# Side-chain changes in a minibinder against a Bacillus sigma-70 region 2 protein

The target is an RNA polymerase sigma-70 region 2 domain-containing protein from Bacillus.

Target sequence: MKAIPDAFACMARYLMEDDEASAELWNKVLLAAKKNGLGNDEEAILPAAVESLRVLMRKMKSSQPAKSPAAYFYVVIDRKLKLLKVHF

Starting minibinder sequence: SRARIERLKTLLRAQALEEPDARDRRYLLAQIARARSKEDILDVMKSAYRVGTGRPAPDDIAAELKRRIAAGDPERTVGYLWAQIALNRRPD

A model of the two together, with the target as the first chain:
Amino acid sequence: MKAIPDAFACMARYLMEDDEASAELWNKVLLAAKKNGLGNDEEAILPAAVESLRVLMRKMKSSQPAKSPAAYFYVVIDRKLKLLKVHF
Amino acid sequence: SRARIERLKTLLRAQALEEPDARDRRYLLAQIARARSKEDILDVMKSAYRVGTGRPAPDDIAAELKRRIAAGDPERTVGYLWAQIALNRRPD
């Protein structure tokens, strides 16, 4: 019974120090998907979630890392899923 | 152990399915299916890096992958690979 897709979990676990922080990022994906009317359609959501982790990683490796990685990530994923909704 | 190799293959399959190019995706999945040893897993990871970045894995990245395959947590090992690919390819 896996709540977090492996493609997402691998990178999230690499970026975050603990499993709770990693799970929080996936929870942000689910919240953003619900807000934008996408439900739990993993096939539609997962590519955007993976790309949002790439954006988070680049931010965390930059000269000005986000003070709250989860809050930053939510802004990123919400924006990406909103764009999917517009084009649908 | 054998369980470690199978877990790594499962995670690498999940990563390969997110590859957008159908030819590259098919190539990686076939290579993963054939993999049986830690050395085979390393070859898969080198292929994934080359597919994802357009360049061969540098020696330091390949050495780190080898070390992590042998002793690291499988999820974090595949996460490291993916992070190196993401950091070394051009943004869309």

All structures and binding outcomes here are computational predictions, and none has been measured.

## 1. G79W

The binder's G79, in helix 5, grazes the target's C10, M11 and Y14. Is G79W predicted to compromise recognition of the target?

Yes, predicted recognition is compromised, and the starting design stays. The variant cannot be placed reliably on the target. Helix 5 probably lies too close to the target here to admit a tryptophan.

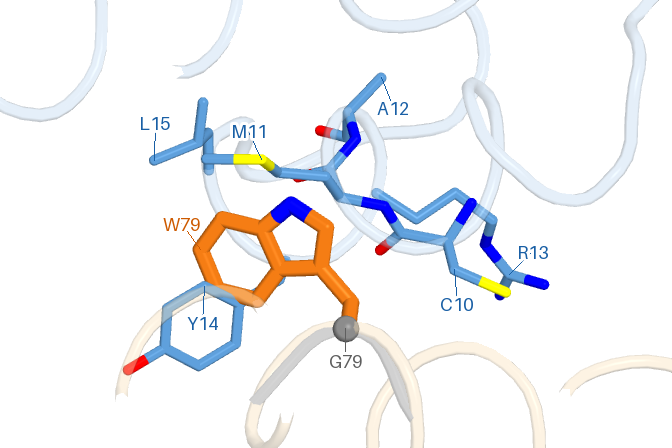
G79W overlaid on the earlier design's pose, with the old residue gray, the new one orange and target residues including C10, M11 and Y14 blue. Each close-up shows one of several predicted models, with close polar atoms joined by dashes; the text counts only contacts that most of the models share.

## 2. E75W

E75, in binder helix 5, rests against the target's R13 and forms a salt bridge with it. Is the E75W variant expected to outperform the starting design at binding?

No, it is expected to underperform and is set aside. No dependable binding arrangement emerges. Tryptophan cannot form the salt bridge, and its large ring may fit poorly beside R13.

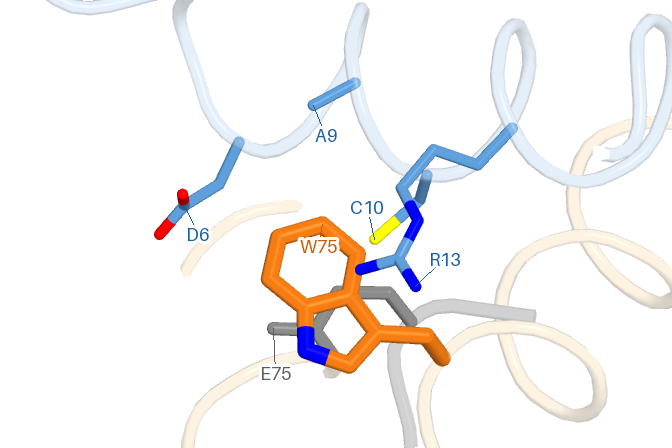
E75W beside target residues D6, A9, C10 and R13.

## 3. E75K

E75K reverses the charge of the binder glutamate that pairs with the target's R13. Does it reduce predicted binding?

Yes, it reduces predicted binding, so E75 stays. The modelled complex is too uncertain to show contacts, but a long, positive lysine would plausibly be repelled by R13.

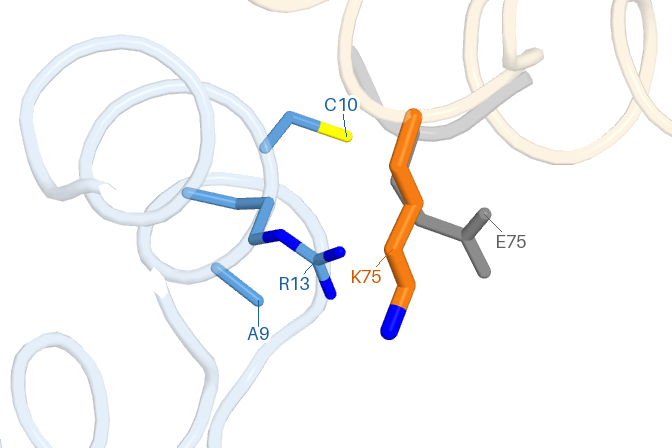
E75K beside target residues A9, C10 and R13.

## 4. W82Q

The binder's W82, in helix 5, lies against the target's hydrophobic M11, V50 and L53. Can I order W82Q without expecting to lose binding?

Yes, binding is predicted to improve greatly, and this becomes the best design so far. Q82 keeps the contact with M11, while the binder's L87 gains one with the target's K61. The tryptophan may have been too bulky, with the slimmer glutamine letting the helix settle more closely.

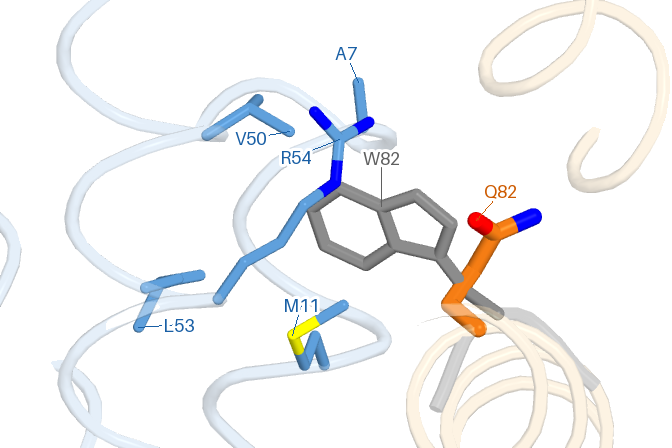
W82Q among target residues A7, M11, V50, L53 and R54.

## 5. L11V

L11, in binder helix 1, touches the target's D6 and C10. Does L11V compromise modelled recognition?

Yes, modelled recognition falls below that of the best design so far, and L11 stays. V11 reaches C10 but not D6, although the binder's Q15 now meets the target's A7 and C10. Valine's shorter reach and lower preference for helices may both contribute.

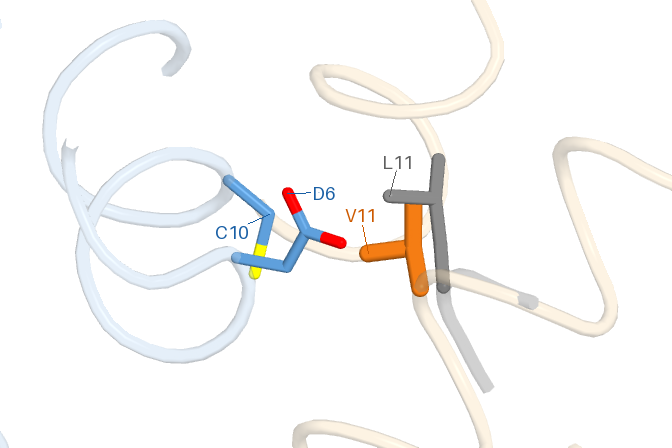
L11V next to target residues D6 and C10.

## 6. A86D

The binder's A86, in helix 5, sits against the target's R54. Is the A86D variant predicted to outperform the best design so far at binding?

No, it is predicted to underperform by a wide margin and is dropped. With no reliable placement on the target, the cause is uncertain. Despite the nearby arginine, aspartate may lack room or lose surrounding water without forming a good salt bridge.

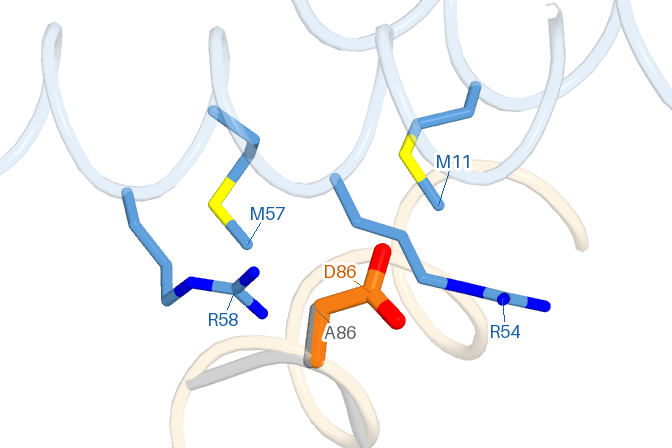
A86D overlaid on the earlier design's pose, near target residues R54, M57 and R58.

## 7. A86S

A86S adds a hydroxyl to the same binder alanine beside the target's R54. Does it reduce computed binding?

No, computed binding holds, though the change is not carried forward. S86 still touches R54 and hydrogen-bonds to the target's R58 through both backbone and side chain. The binder's R76 also gains a hydrogen bond to the backbone of the target's E17. Serine seems small enough to fit, but the new bonds may merely replace bonds to water.

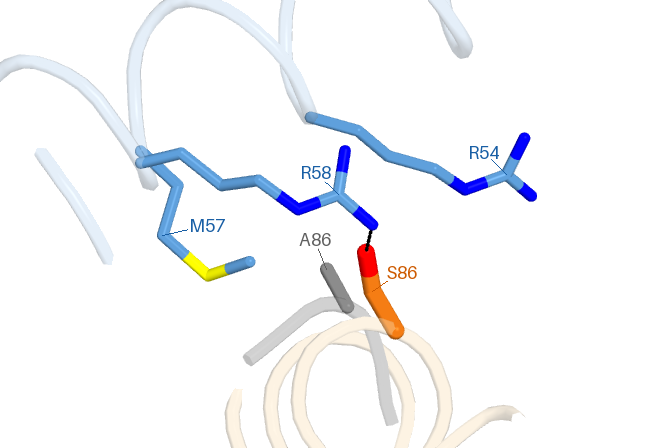
A86S with target residues R54, M57 and R58.

## 8. V78K

V78, in binder helix 5, contacts the target's C10. Can I order V78K and expect to keep binding?

No, binding is predicted to drop, so V78 stays. K78 still meets C10, and the binder's R76 gains a salt bridge to the target's D19. The binder's E75 loses both its salt bridge to the target's R13 and its unfavorable closeness to the target's D6. A long, charged side chain probably suits C10 less well than compact valine does.

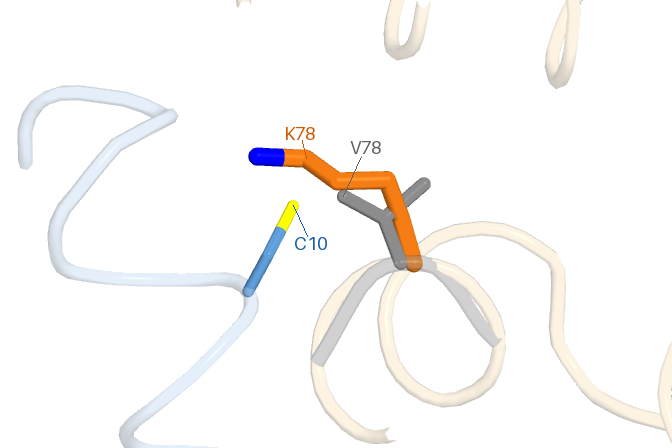
V78K next to target residue C10.

## 9. R68K

The binder's R68, in helix 4, only brushes the target's Y14. Is R68K expected to compromise recognition?

No, predicted recognition is essentially unaffected, and R68 is retained. K68 makes no lasting contact with the target. Elsewhere, the binder's A86 meets the target's M57 and the binder's R89 pairs with the target's E51, while some contacts with the target's R13 fade. Position 68 appears peripheral enough to take either positive residue.

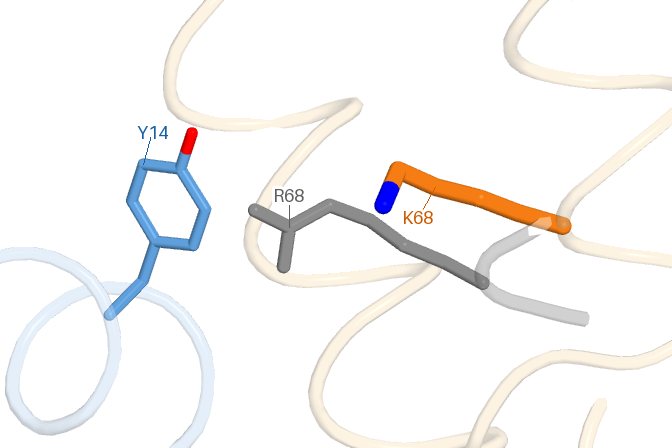
R68K with target residue Y14.

## 10. V78Y

V78Y puts an aromatic ring where the binder's valine meets the target's C10. Does this variant outperform the best design so far in predicted binding?

No, it underperforms in the prediction and is discarded. Y78 touches the target's A7 as well as C10, but the binder's E75 and R76 lose contacts with the target's R13. Similar shifts accompany R68K without penalty, so the contacts alone do not explain the result. As with lysine, size may be the problem.

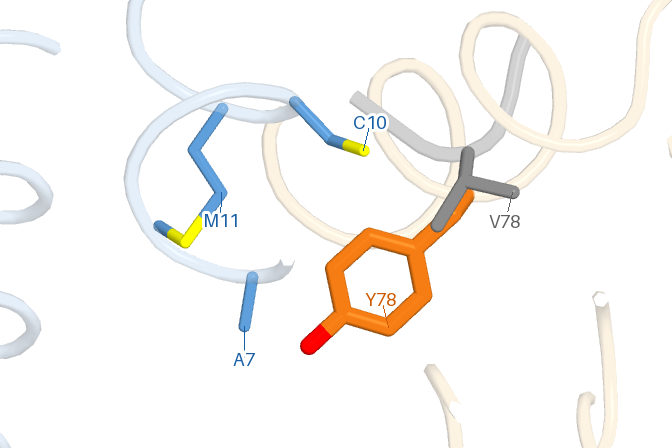
V78Y beside target residues A7, C10 and M11.

## 11. R89P

The binder's R89, in the loop after helix 5, holds its positive charge near the target's R54. Is R89P predicted to reduce binding?

No, it greatly increases predicted binding and joins W82Q in the best design so far. P89 makes only glancing contact with the target's R58. The gain probably comes from removing charge repulsion, and proline may also steady the loop.

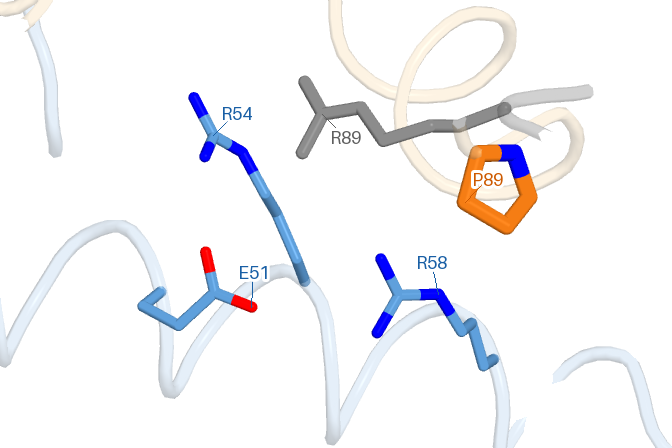
R89P with target residues E51, R54 and R58.

## 12. T10Y

T10, in binder helix 1, scarcely reaches the target's D6. Can I order T10Y without a predicted loss of binding?

No, binding is expected to drop, and T10 stays. Y10 lies against D6 and hydrogen-bonds to it. These contacts look favorable and do not account for the loss.

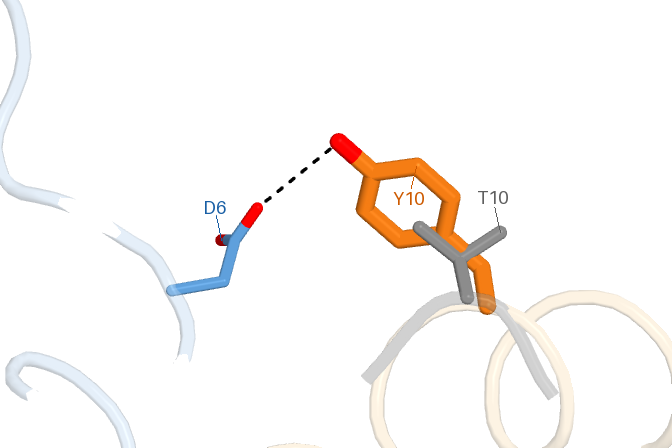
T10Y next to target residue D6.

## 13. E75T

The binder's E75 now touches the target's C10 and R13, forming a salt bridge with R13 but also sitting near the target's negative D6. Does E75T compromise predicted recognition?

No, predicted recognition is about the same, and the change is not adopted. T75 keeps touching C10 and R13, and the binder's R76 is no longer close to the like charge of R13. Reduced repulsion may offset the lost salt bridge, and threonine avoids both tryptophan's bulk and lysine's charge.

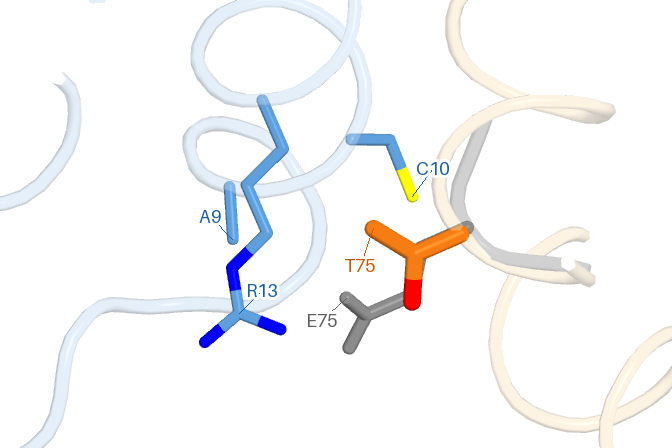
E75T beside target residues A9, C10 and R13.

## 14. G79I

G79I adds a branched side chain where the binder's glycine skims the target's C10, M11 and Y14. Is this variant expected to bind better than the best design so far?

No, it is expected to bind far worse, so G79 stays. As with tryptophan, no trustworthy complex emerges. Both results suggest there is no room for a large side chain here.

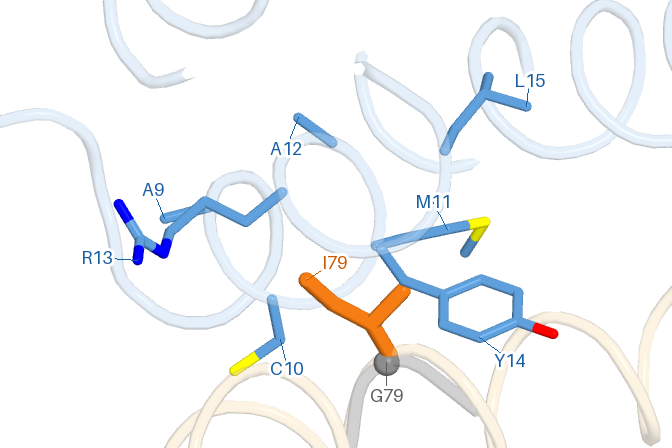
G79I overlaid on the earlier design's pose, near target residues C10, M11 and Y14.

## 15. R76A

R76, in binder helix 5, hydrogen-bonds to the backbone of the target's R13 while lying near its positive charge. Does R76A reduce modelled binding?

Yes, it sharply reduces modelled binding and is not kept. A76 touches the target's R13 and Y14, and the binder's D73 gains a salt bridge to R13. However, the binder's E18, A83 and A86 lose their packing against the target's L46, M57 and R54, respectively. Without a large side chain here, the binder may tilt into a poorer fit.

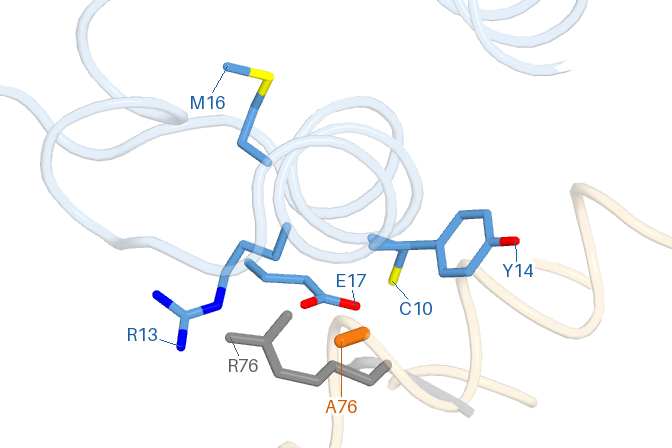
R76A with target residues R13, Y14, M16 and E17.

## 16. A86Q

The binder's A86 rests on the target's R54, and its backbone hydrogen-bonds to the target's R58. Can I order A86Q and expect binding to hold?

No, predicted binding drops, and A86 stays. Q86 touches the target's R54 and M57. The binder gains contacts around the target's R13 and Y14, but loses packing on the target's L46 and R58, along with the salt bridge from its own E75. Glutamine probably nudges the helix aside where alanine and serine fit.

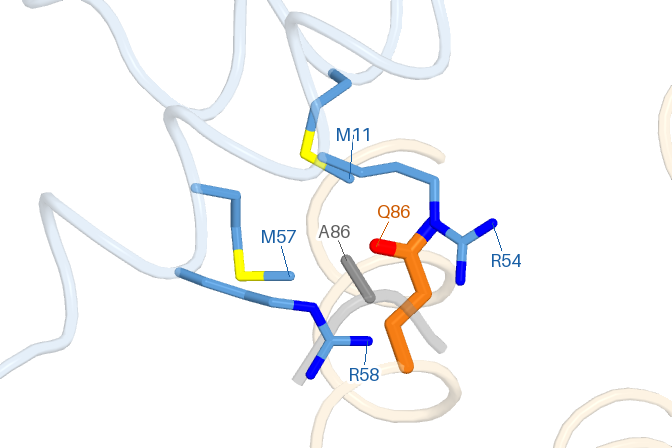
A86Q among target residues M11, R54, M57 and R58.

## 17. R76Y

R76Y replaces the binder arginine that bonds to the backbone of the target's R13 and shares its charge. Is this predicted to compromise recognition?

No, predicted recognition improves, and R76Y joins W82Q and R89P in the best design so far. Y76 lies against the target's R13 and Y14, and the binder's A86 gains contact with the target's M57. Alanine at 76 also removes the charge and touches R13 and Y14, so the benefit likely depends on tyrosine's broad ring filling the space.

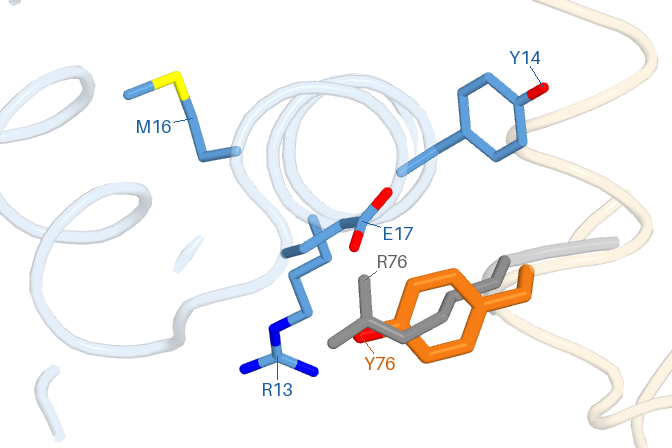
R76Y with target residues R13, Y14, M16 and E17.

## 18. I85T

I85, in binder helix 5, has no consistent contact with the target. Is the I85T variant predicted to outperform the best design so far at binding?

No, they are predicted to perform alike, and I85 stays. T85 hydrogen-bonds to the target's R54 through both backbone and side chain. Competition from water may leave these bonds with little net value.

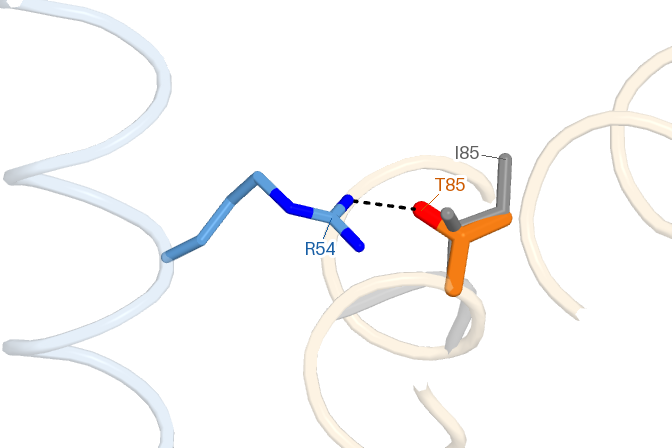
I85T next to target residue R54.

## The resulting design

The best design overall carries W82Q, R89P and R76Y, and is predicted to bind far better than the starting design, with a confidently modelled interface.

Final sequence: SRARIERLKTLLRAQALEEPDARDRRYLLAQIARARSKEDILDVMKSAYRVGTGRPAPDDIAAELKRRIAAGDPEYTVGYLQAQIALNPRPD

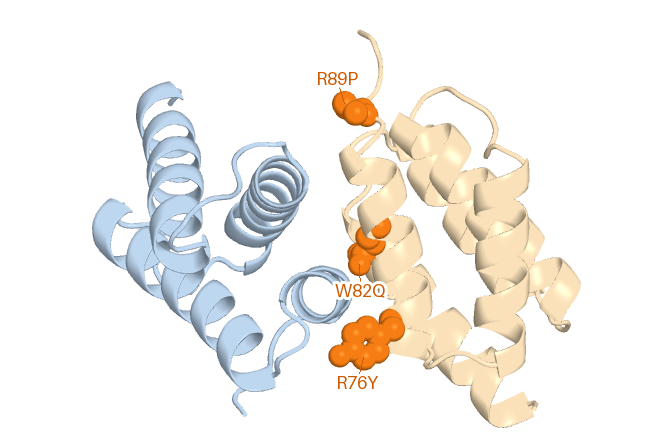
The whole final complex, with the target pale blue, the binder pale orange and the side chains from R76Y, W82Q and R89P as orange spheres.

## What this target wants from a binder

The predictions favor an interface carried by binder helix 5. At one end, its E75, Y76, V78 and Y80 cover the target's C10, R13 and Y14. In the middle, its Q82 rests on the target's M11 and hydrogen-bonds to the target backbone at A7 and M11. Further along, its A83, A86 and L87 meet the target's Y14, R54, M57, R58 and K61. Binder helix 1 adds support, with L11 against the target's D6 and C10.

On the binder, the predictions favor glycine at 79, compact valine at 78 and small, neutral alanine or serine at 86. They prefer an aromatic ring at 76, glutamine over tryptophan at 82, proline over arginine at 89 and leucine over valine at 11. Glutamate and threonine serve about equally at 75.

They disfavor bulk at binder positions 10, 75, 78 and 79, lysine at 75, aspartate or glutamine at 86, and alanine at 76. Overall, they appear to reward suitable side-chain size and fewer positive charges beside the target's arginines more than extra hydrogen bonds alone.